A nanobody against the S1 domain of translation initiation factor 2 subunit alpha

The binder covers a face of beta strands, bordered by loops and short helices, on the S1 motif domain of Aeropyrum pernix translation initiation factor 2 subunit alpha. Aromatic and charged side chains lie side by side on this surface. All structures and binding outcomes here are computational predictions, not assay results.

Target sequence: GEIVVGTVQEVHDYGAYLILDEYGGVRAFLPWSEIASRAVRNIHAVLKPRQKVVVKVIRVYKKRGQVDVSLK

Starting nanobody: EVQLVESGGGLVQPGGSLRLSCAASGRTSSIDNVGWFRQAPGQEREFVALIRWDDGRTDYSDSAKGRFTISRDNAKNTVYLQMNSLKPEDTGVYFCAAIIWDRTPKPYWGQGTQVTVSS

Computed backbone of the complex, before any changes:
């Protein structure tokens, strides 16, 4: 549930890869289903590489040092 | 360092079903996500379904949702795509990709398996 700032690394049709600005650059994956809330049909129109976005941490994968995040 | 082999493609009539398999070998413990993608002639490769390697959470494209199911057999390092209610529009080469994220996400692609939906 933590709210953090991430920097978009790559944007794909299935989701986006971010680096969280805090915590030494934690890798974060933003799944497709966690982006759209108002009929977003083109993820590339909403997110761009190097963009800073506010996201919510929804799952932690400690053994990989990764998290999943949401724009919800 | 990760090798993927797709299988299970074929010719099927509209309304039919197929189950595709994607067998992973090599450094499979490093995989973050596995996805299925498809490409019709003259079209860009498009996302179909994704599965999170660690916990099996899934996500689907709009065209696949409700008809296709991605799953994983952890014991065999194999990911499946169960495709139901197939339509001619589903015709194409289906690829699996394992995505490993060290510094940047890097996809490892299989060779693809042909799915043809036709009377």

Residues are numbered sequentially, without an antibody numbering scheme. Each trial mutates the reference, the best binder so far, which is initially the starting nanobody.

Trial 1. Problem: Is p.Asp102Arg, in CDR3, expected to enhance or reduce affinity? Solution: It is expected to reduce it greatly, and is rejected. Asp102 only grazes target Arg27, and the mutant cannot be placed confidently on the target. The mutation reverses a charge near that arginine, but such a marginal contact does not explain the size of the loss.

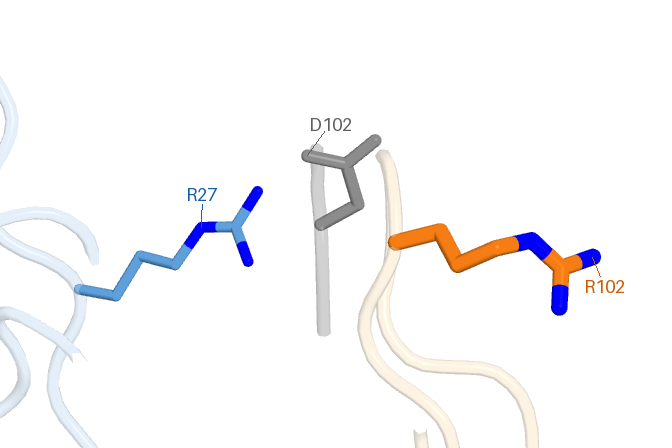
p.Asp102Arg beside target Arg27, with the old side chain gray, the new one orange and the target's residues blue. Only one of the repeated predictions is pictured each time, with dashes for its possible hydrogen bonds; some don't hold up in repeat predictions, and the text doesn't count them.

Trial 2. Problem: Were the binder to carry p.Trp101Met, in CDR3, how would it fare? Solution: Likely far worse than the reference, which stays. Trp101 lies against target Gln9, Tyr17, Arg27 and Ala28, hydrogen-bonding to Gln9 and, through backbone, to Arg27. The methionine variant has no reliable modelled position. A flexible thioether probably cannot replace the broad, rigid indole.

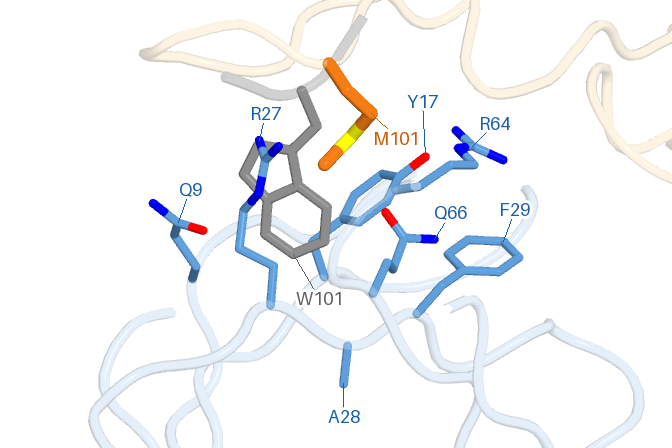
p.Trp101Met with target Gln9, Tyr17, Arg27, Ala28 and Phe29.

Trial 3. Problem: Would skipping the combination of p.Ser29Asp in CDR1 with p.Asp102Arg and p.Pro107Lys in CDR3 mean missing a better binder? Solution: Yes, it is predicted to bind better and becomes the reference. Position 29 keeps its backbone hydrogen bond to target Arg64, and position 102 still skims Arg27. Where Pro107 had no lasting contact, the long, amine-tipped lysine hydrogen-bonds to target His12 and rests on Tyr14. Binder Phe47 loses contact with target Asp13. The lysine is a plausible contributor, but this trial cannot apportion credit. Arg102, damaging alone, is tolerated in this company.

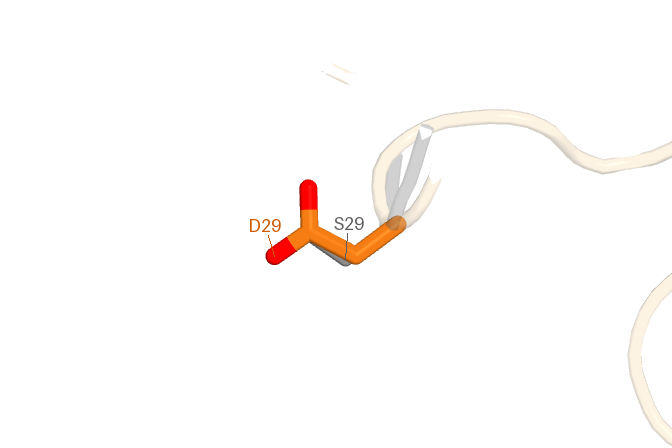
p.Ser29Asp, with no target residue close enough to be drawn.

Trial 4. Problem: Is p.Pro105Val, in CDR3, expected to raise or lower affinity? Solution: It is expected to raise it, and is carried forward. Proline packs against target Glu10 and Tyr17; valine adds His12 and a backbone hydrogen bond to Glu10, plausibly because it has the amide hydrogen that proline lacks. Binder Arg52 gains a salt bridge to target Asp68, and Trp101 reaches Ile19, although Trp101 and Arg103 lose their hydrogen bonds to target Gln9.

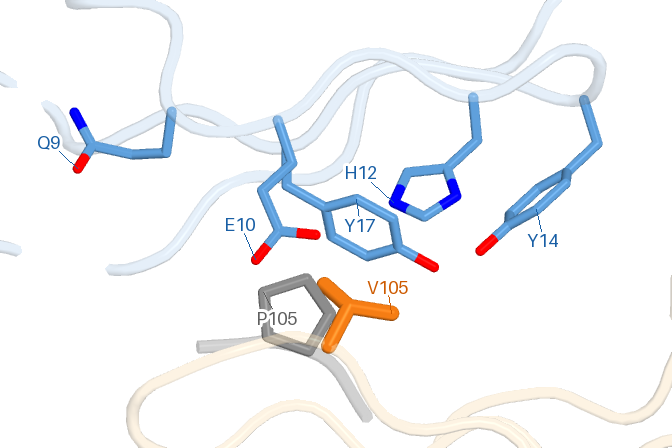
p.Pro105Val with target Glu10, His12 and Tyr17.

Trial 5. Problem: How would a binder with p.Thr104Gly, in CDR3, compare? Solution: Likely on par with the reference, which stays. Threonine and glycine alike only brush target Glu10, so this side chain appears to contribute little.

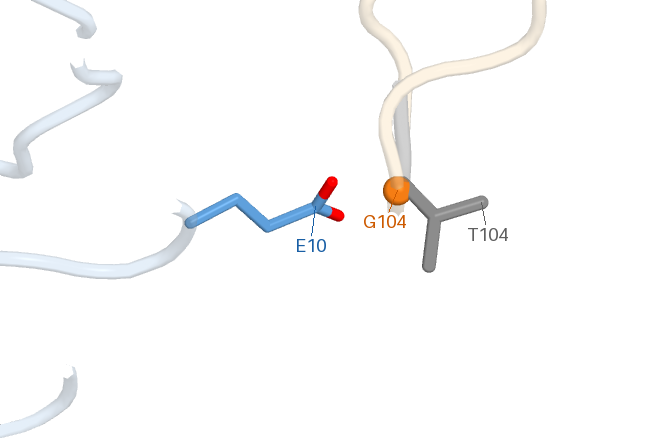
p.Thr104Gly beside target Glu10.

Trial 6. Problem: Would leaving out p.Arg52Lys, in CDR2, mean missing a better binder? Solution: No, predicted binding declines, so arginine stays. Lysine preserves the packing on target Tyr61 and the salt bridge to Asp68, and avoids arginine's close approach to the like-charged Arg64. However, it loses the hydrogen bond to target Gln66. The branched guanidinium probably serves neighboring partners better than a single amine can.

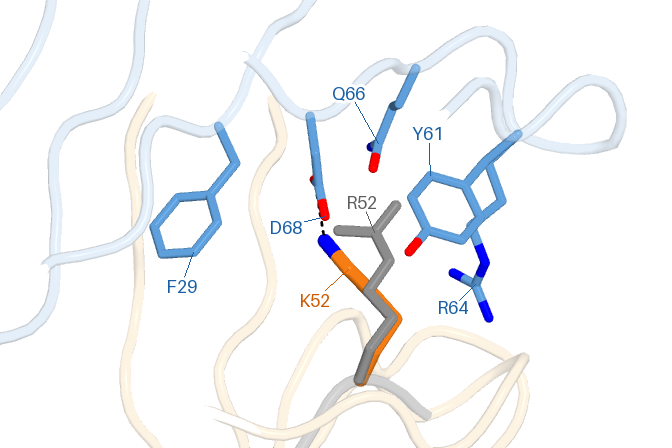
p.Arg52Lys with target Tyr61, Arg64, Gln66 and Asp68.

Trial 7. Problem: Should p.Lys107Gly, in CDR3, enhance or reduce affinity? Solution: A large reduction is expected, and lysine is retained. Glycine has no side chain to hydrogen-bond to target His12 or lie against Tyr14. This suggests that those contacts matter, though added backbone flexibility may also cost something.

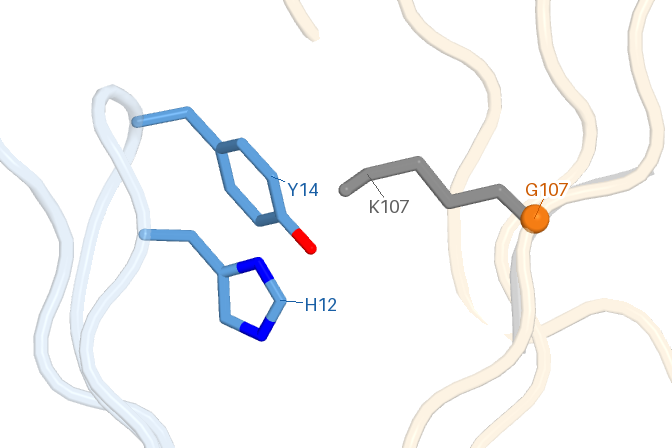
p.Lys107Gly with target His12 and Tyr14.

Trial 8. Problem: Were the binder to carry p.Asp54Glu in CDR2 with p.Arg103Thr and p.Thr104Gly in CDR3, how would it fare? Solution: Likely level with the reference, which is unchanged. Asp54 packs against target Tyr61 and Arg64 and forms a salt bridge with the latter; the longer glutamate hardly reaches either. Positions 103 and 104 remain peripheral. Binder Trp101 trades target Ile19 for Phe29 and Gln66, while the Arg52 bridge to Asp68 and the Val105 backbone bond to Glu10 disappear. Gains may offset losses, but the individual effects are unresolved.

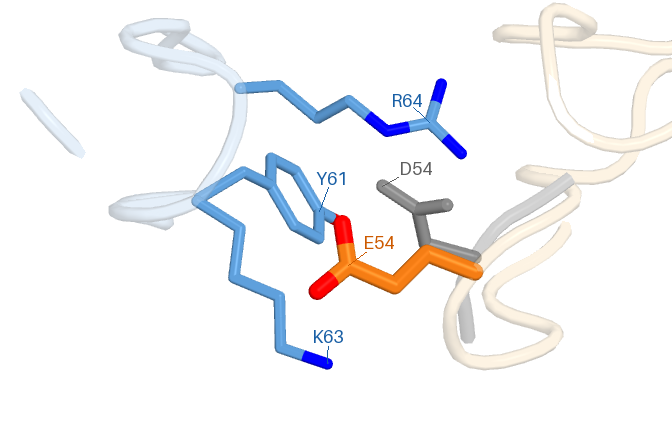
p.Asp54Glu with target Tyr61, Lys63 and Arg64.

Trial 9. Problem: Would passing over p.Arg57Tyr, in CDR2, forfeit a better binder? Solution: No, predicted binding is about the same, and arginine stays. Arg57 pairs with target Glu34 but sits near the positive Arg59. Tyrosine gives up both attraction and repulsion, packing against target Pro31 and Arg59 and hydrogen-bonding to the latter. Among other shifts, binder Asp54 gains a hydrogen bond to target Tyr61, while Asp32 and Arg52 lose theirs to Gln66. The exchange appears even.

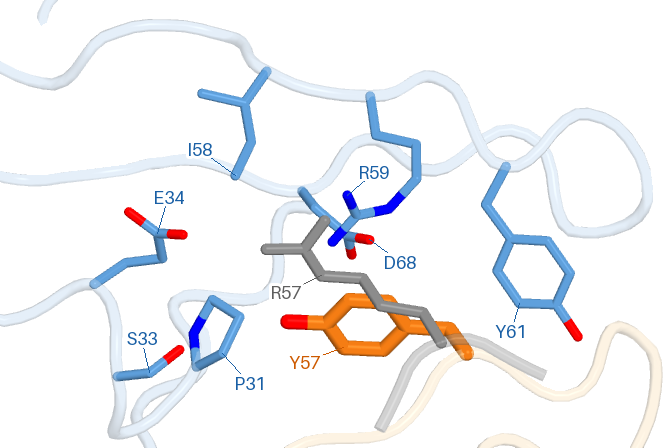
p.Arg57Tyr with target Pro31, Glu34 and Arg59.

Trial 10. Problem: Is p.Asp55Phe, in CDR2, expected to strengthen or weaken binding? Solution: It is expected to strengthen it, giving a new reference. Aspartate forms a salt bridge with target Arg59 and hydrogen-bonds to and packs against Tyr61. Phenylalanine instead lies across Tyr61, Lys63 and Arg64. An aromatic ring suits a tyrosine and the long aliphatic stems of basic residues, which may outweigh the lost polar bonds. Binder Asn33 also gains a hydrogen bond to target Tyr17 and Asp62 meets Trp32, while Asp54 loses packing on Arg64 and Trp101 on Ala28.

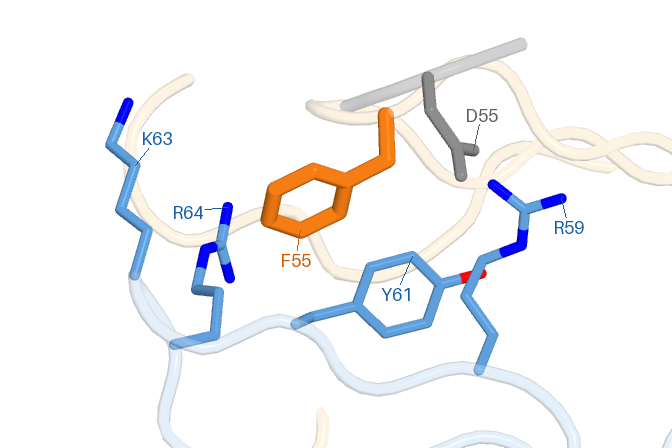
p.Asp55Phe with target Arg59, Tyr61, Lys63 and Arg64.

Trial 11. Problem: With p.Arg102Gly, in CDR3, how would the binder fare? Solution: Likely much like the reference, which stands. Either residue makes a backbone hydrogen bond to target Arg27, so the arginine side chain seems dispensable in this design.

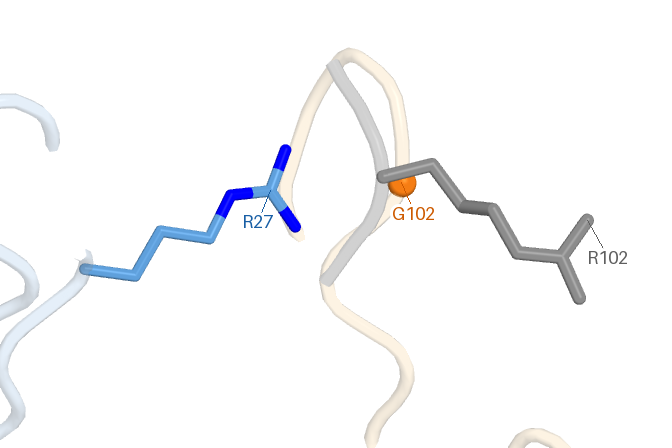
p.Arg102Gly beside target Arg27.

Trial 12. Problem: Would omitting p.Asp32Thr, in CDR1, mean missing a better binder? Solution: No, predicted binding falls, and aspartate stays. Asp32 forms a salt bridge with target Arg64 and a hydrogen bond to Gln66. Neutral threonine holds no stable contact, suggesting that this spot needs a well-placed carboxylate.

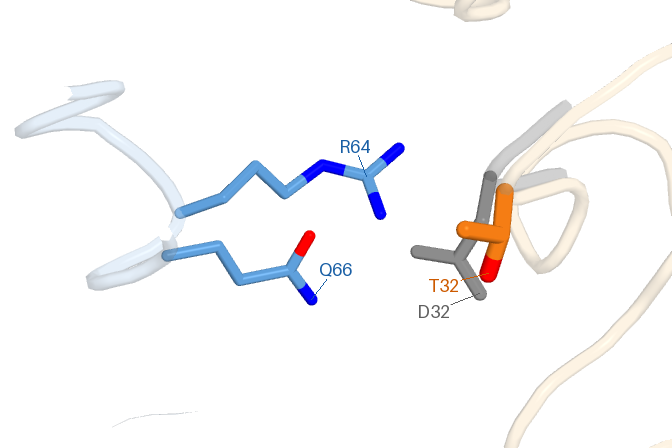
p.Asp32Thr with target Arg64 and Gln66.

Trial 13. Problem: Is p.Leu50Ile, in CDR2, expected to enhance or reduce affinity? Solution: Neither is expected, so leucine remains. Leucine touches target Tyr14 and Phe29, whereas its beta-branched isomer keeps only Tyr14. A new hydrogen bond from binder Arg52 to the backbone of target Val67 may compensate.

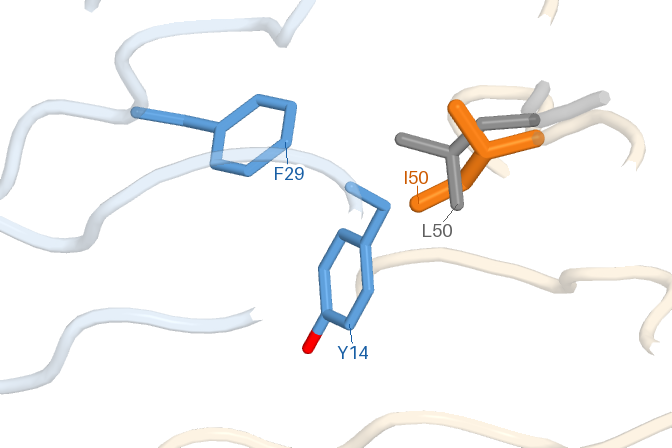
p.Leu50Ile with target Tyr14 and Phe29.

Trial 14. Problem: Were the binder to carry p.Arg57His, in CDR2, how would it compare? Solution: Likely on par, leaving the reference in place. Arg57 now forms salt bridges with target Glu34 and Asp68, still near Arg59. Histidine replaces these with packing against target Arg59 and Tyr61 and a hydrogen bond to Tyr61. As with tyrosine, a polar ring seems a fair substitute on this patch of mixed charge.

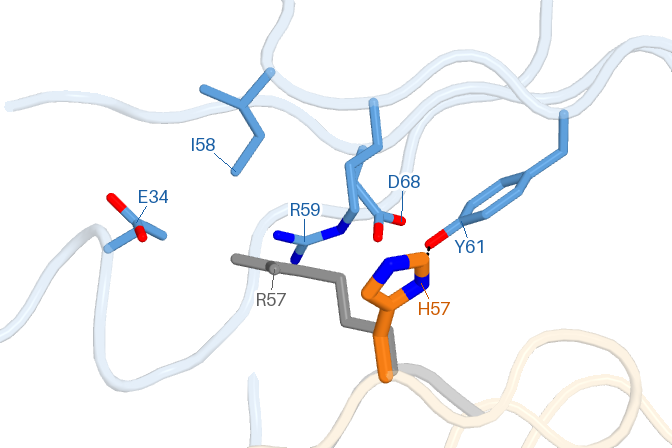
p.Arg57His with target Glu34, Arg59, Tyr61 and Asp68.

Trial 15. Problem: Would setting aside p.Asp29Glu, in CDR1, cost a better binder? Solution: No, predicted binding is about equal, and aspartate stays. The hydrogen bond to target Arg64 runs through backbone, so it plausibly does not depend on side-chain length.

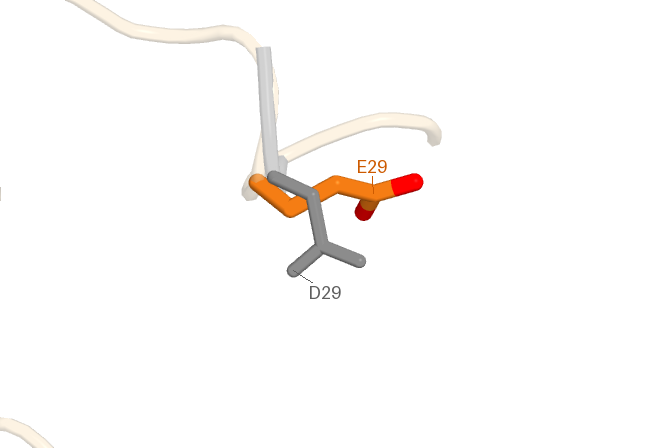
p.Asp29Glu, with no target residue near enough to appear.

Trial 16. Problem: Are p.Asp29Tyr and p.Asp32Glu in CDR1, together with p.Phe55Leu in CDR2, expected to enhance or reduce affinity? Solution: They are expected to reduce it, and are rejected. Tyr29 keeps the backbone bond to target Arg64. Glu32 retains the hydrogen bond to Gln66 but loses the salt bridge to Arg64, and the smaller Leu55 reaches only Tyr61. Among other shifts, binder Arg52 moves its packing from target Tyr61 to Phe29, and Arg57 loses its bridge to Asp68. A looser hold around Arg64 is a reasonable explanation, but no single mutation can be blamed.

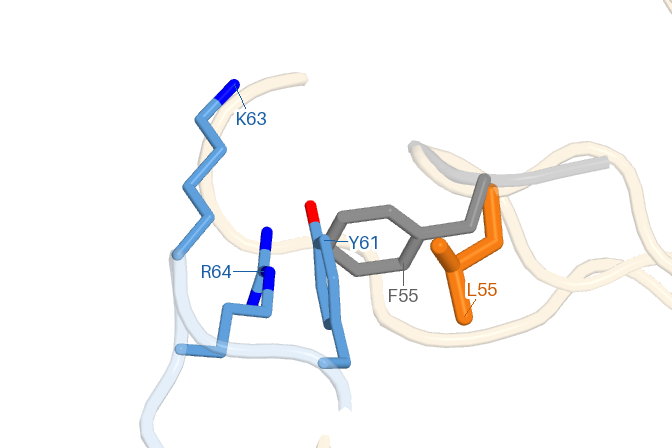
p.Phe55Leu with target Tyr61, Lys63 and Arg64.

The best design is the one from trial 10, carrying p.Ser29Asp, p.Asp55Phe, p.Asp102Arg, p.Pro105Val and p.Pro107Lys. It is predicted to bind far better than the starting nanobody, with a confidently modelled interface.

Final nanobody: EVQLVESGGGLVQPGGSLRLSCAASGRTDSIDNVGWFRQAPGQEREFVALIRWDFGRTDYSDSAKGRFTISRDNAKNTVYLQMNSLKPEDTGVYFCAAIIWRRTVKKYWGQGTQVTVSS

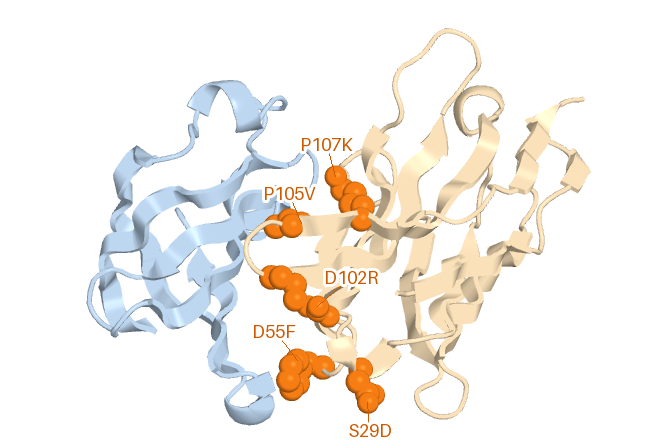
The final complex, with the target pale blue, the binder pale orange and the side chains that differ from the start as orange spheres.

Along the target's strands and neighboring loop, the predictions favor a large aromatic, Trp101, against Tyr17, Ile19 and Arg27; a small hydrophobic residue with a free backbone amide, Val105, beside Glu10; and a long hydrogen-bond donor, Lys107, at His12 and Tyr14. Around target Tyr61, Lys63, Arg64, Gln66 and Asp68, they favor a phenyl ring at binder position 55, a short carboxylate at 32 and a guanidinium at 52. Binder Phe37, Phe47 and Asp59 also contact the target but are untested.

Binder positions 29, 50, 57, 102 and 104 tolerate at least some substitution in the later designs. The predictions argue against methionine at 101, proline at 105, glycine at 107, lysine at 52, threonine at 32, and arginine at 102 as a lone change to the starting sequence.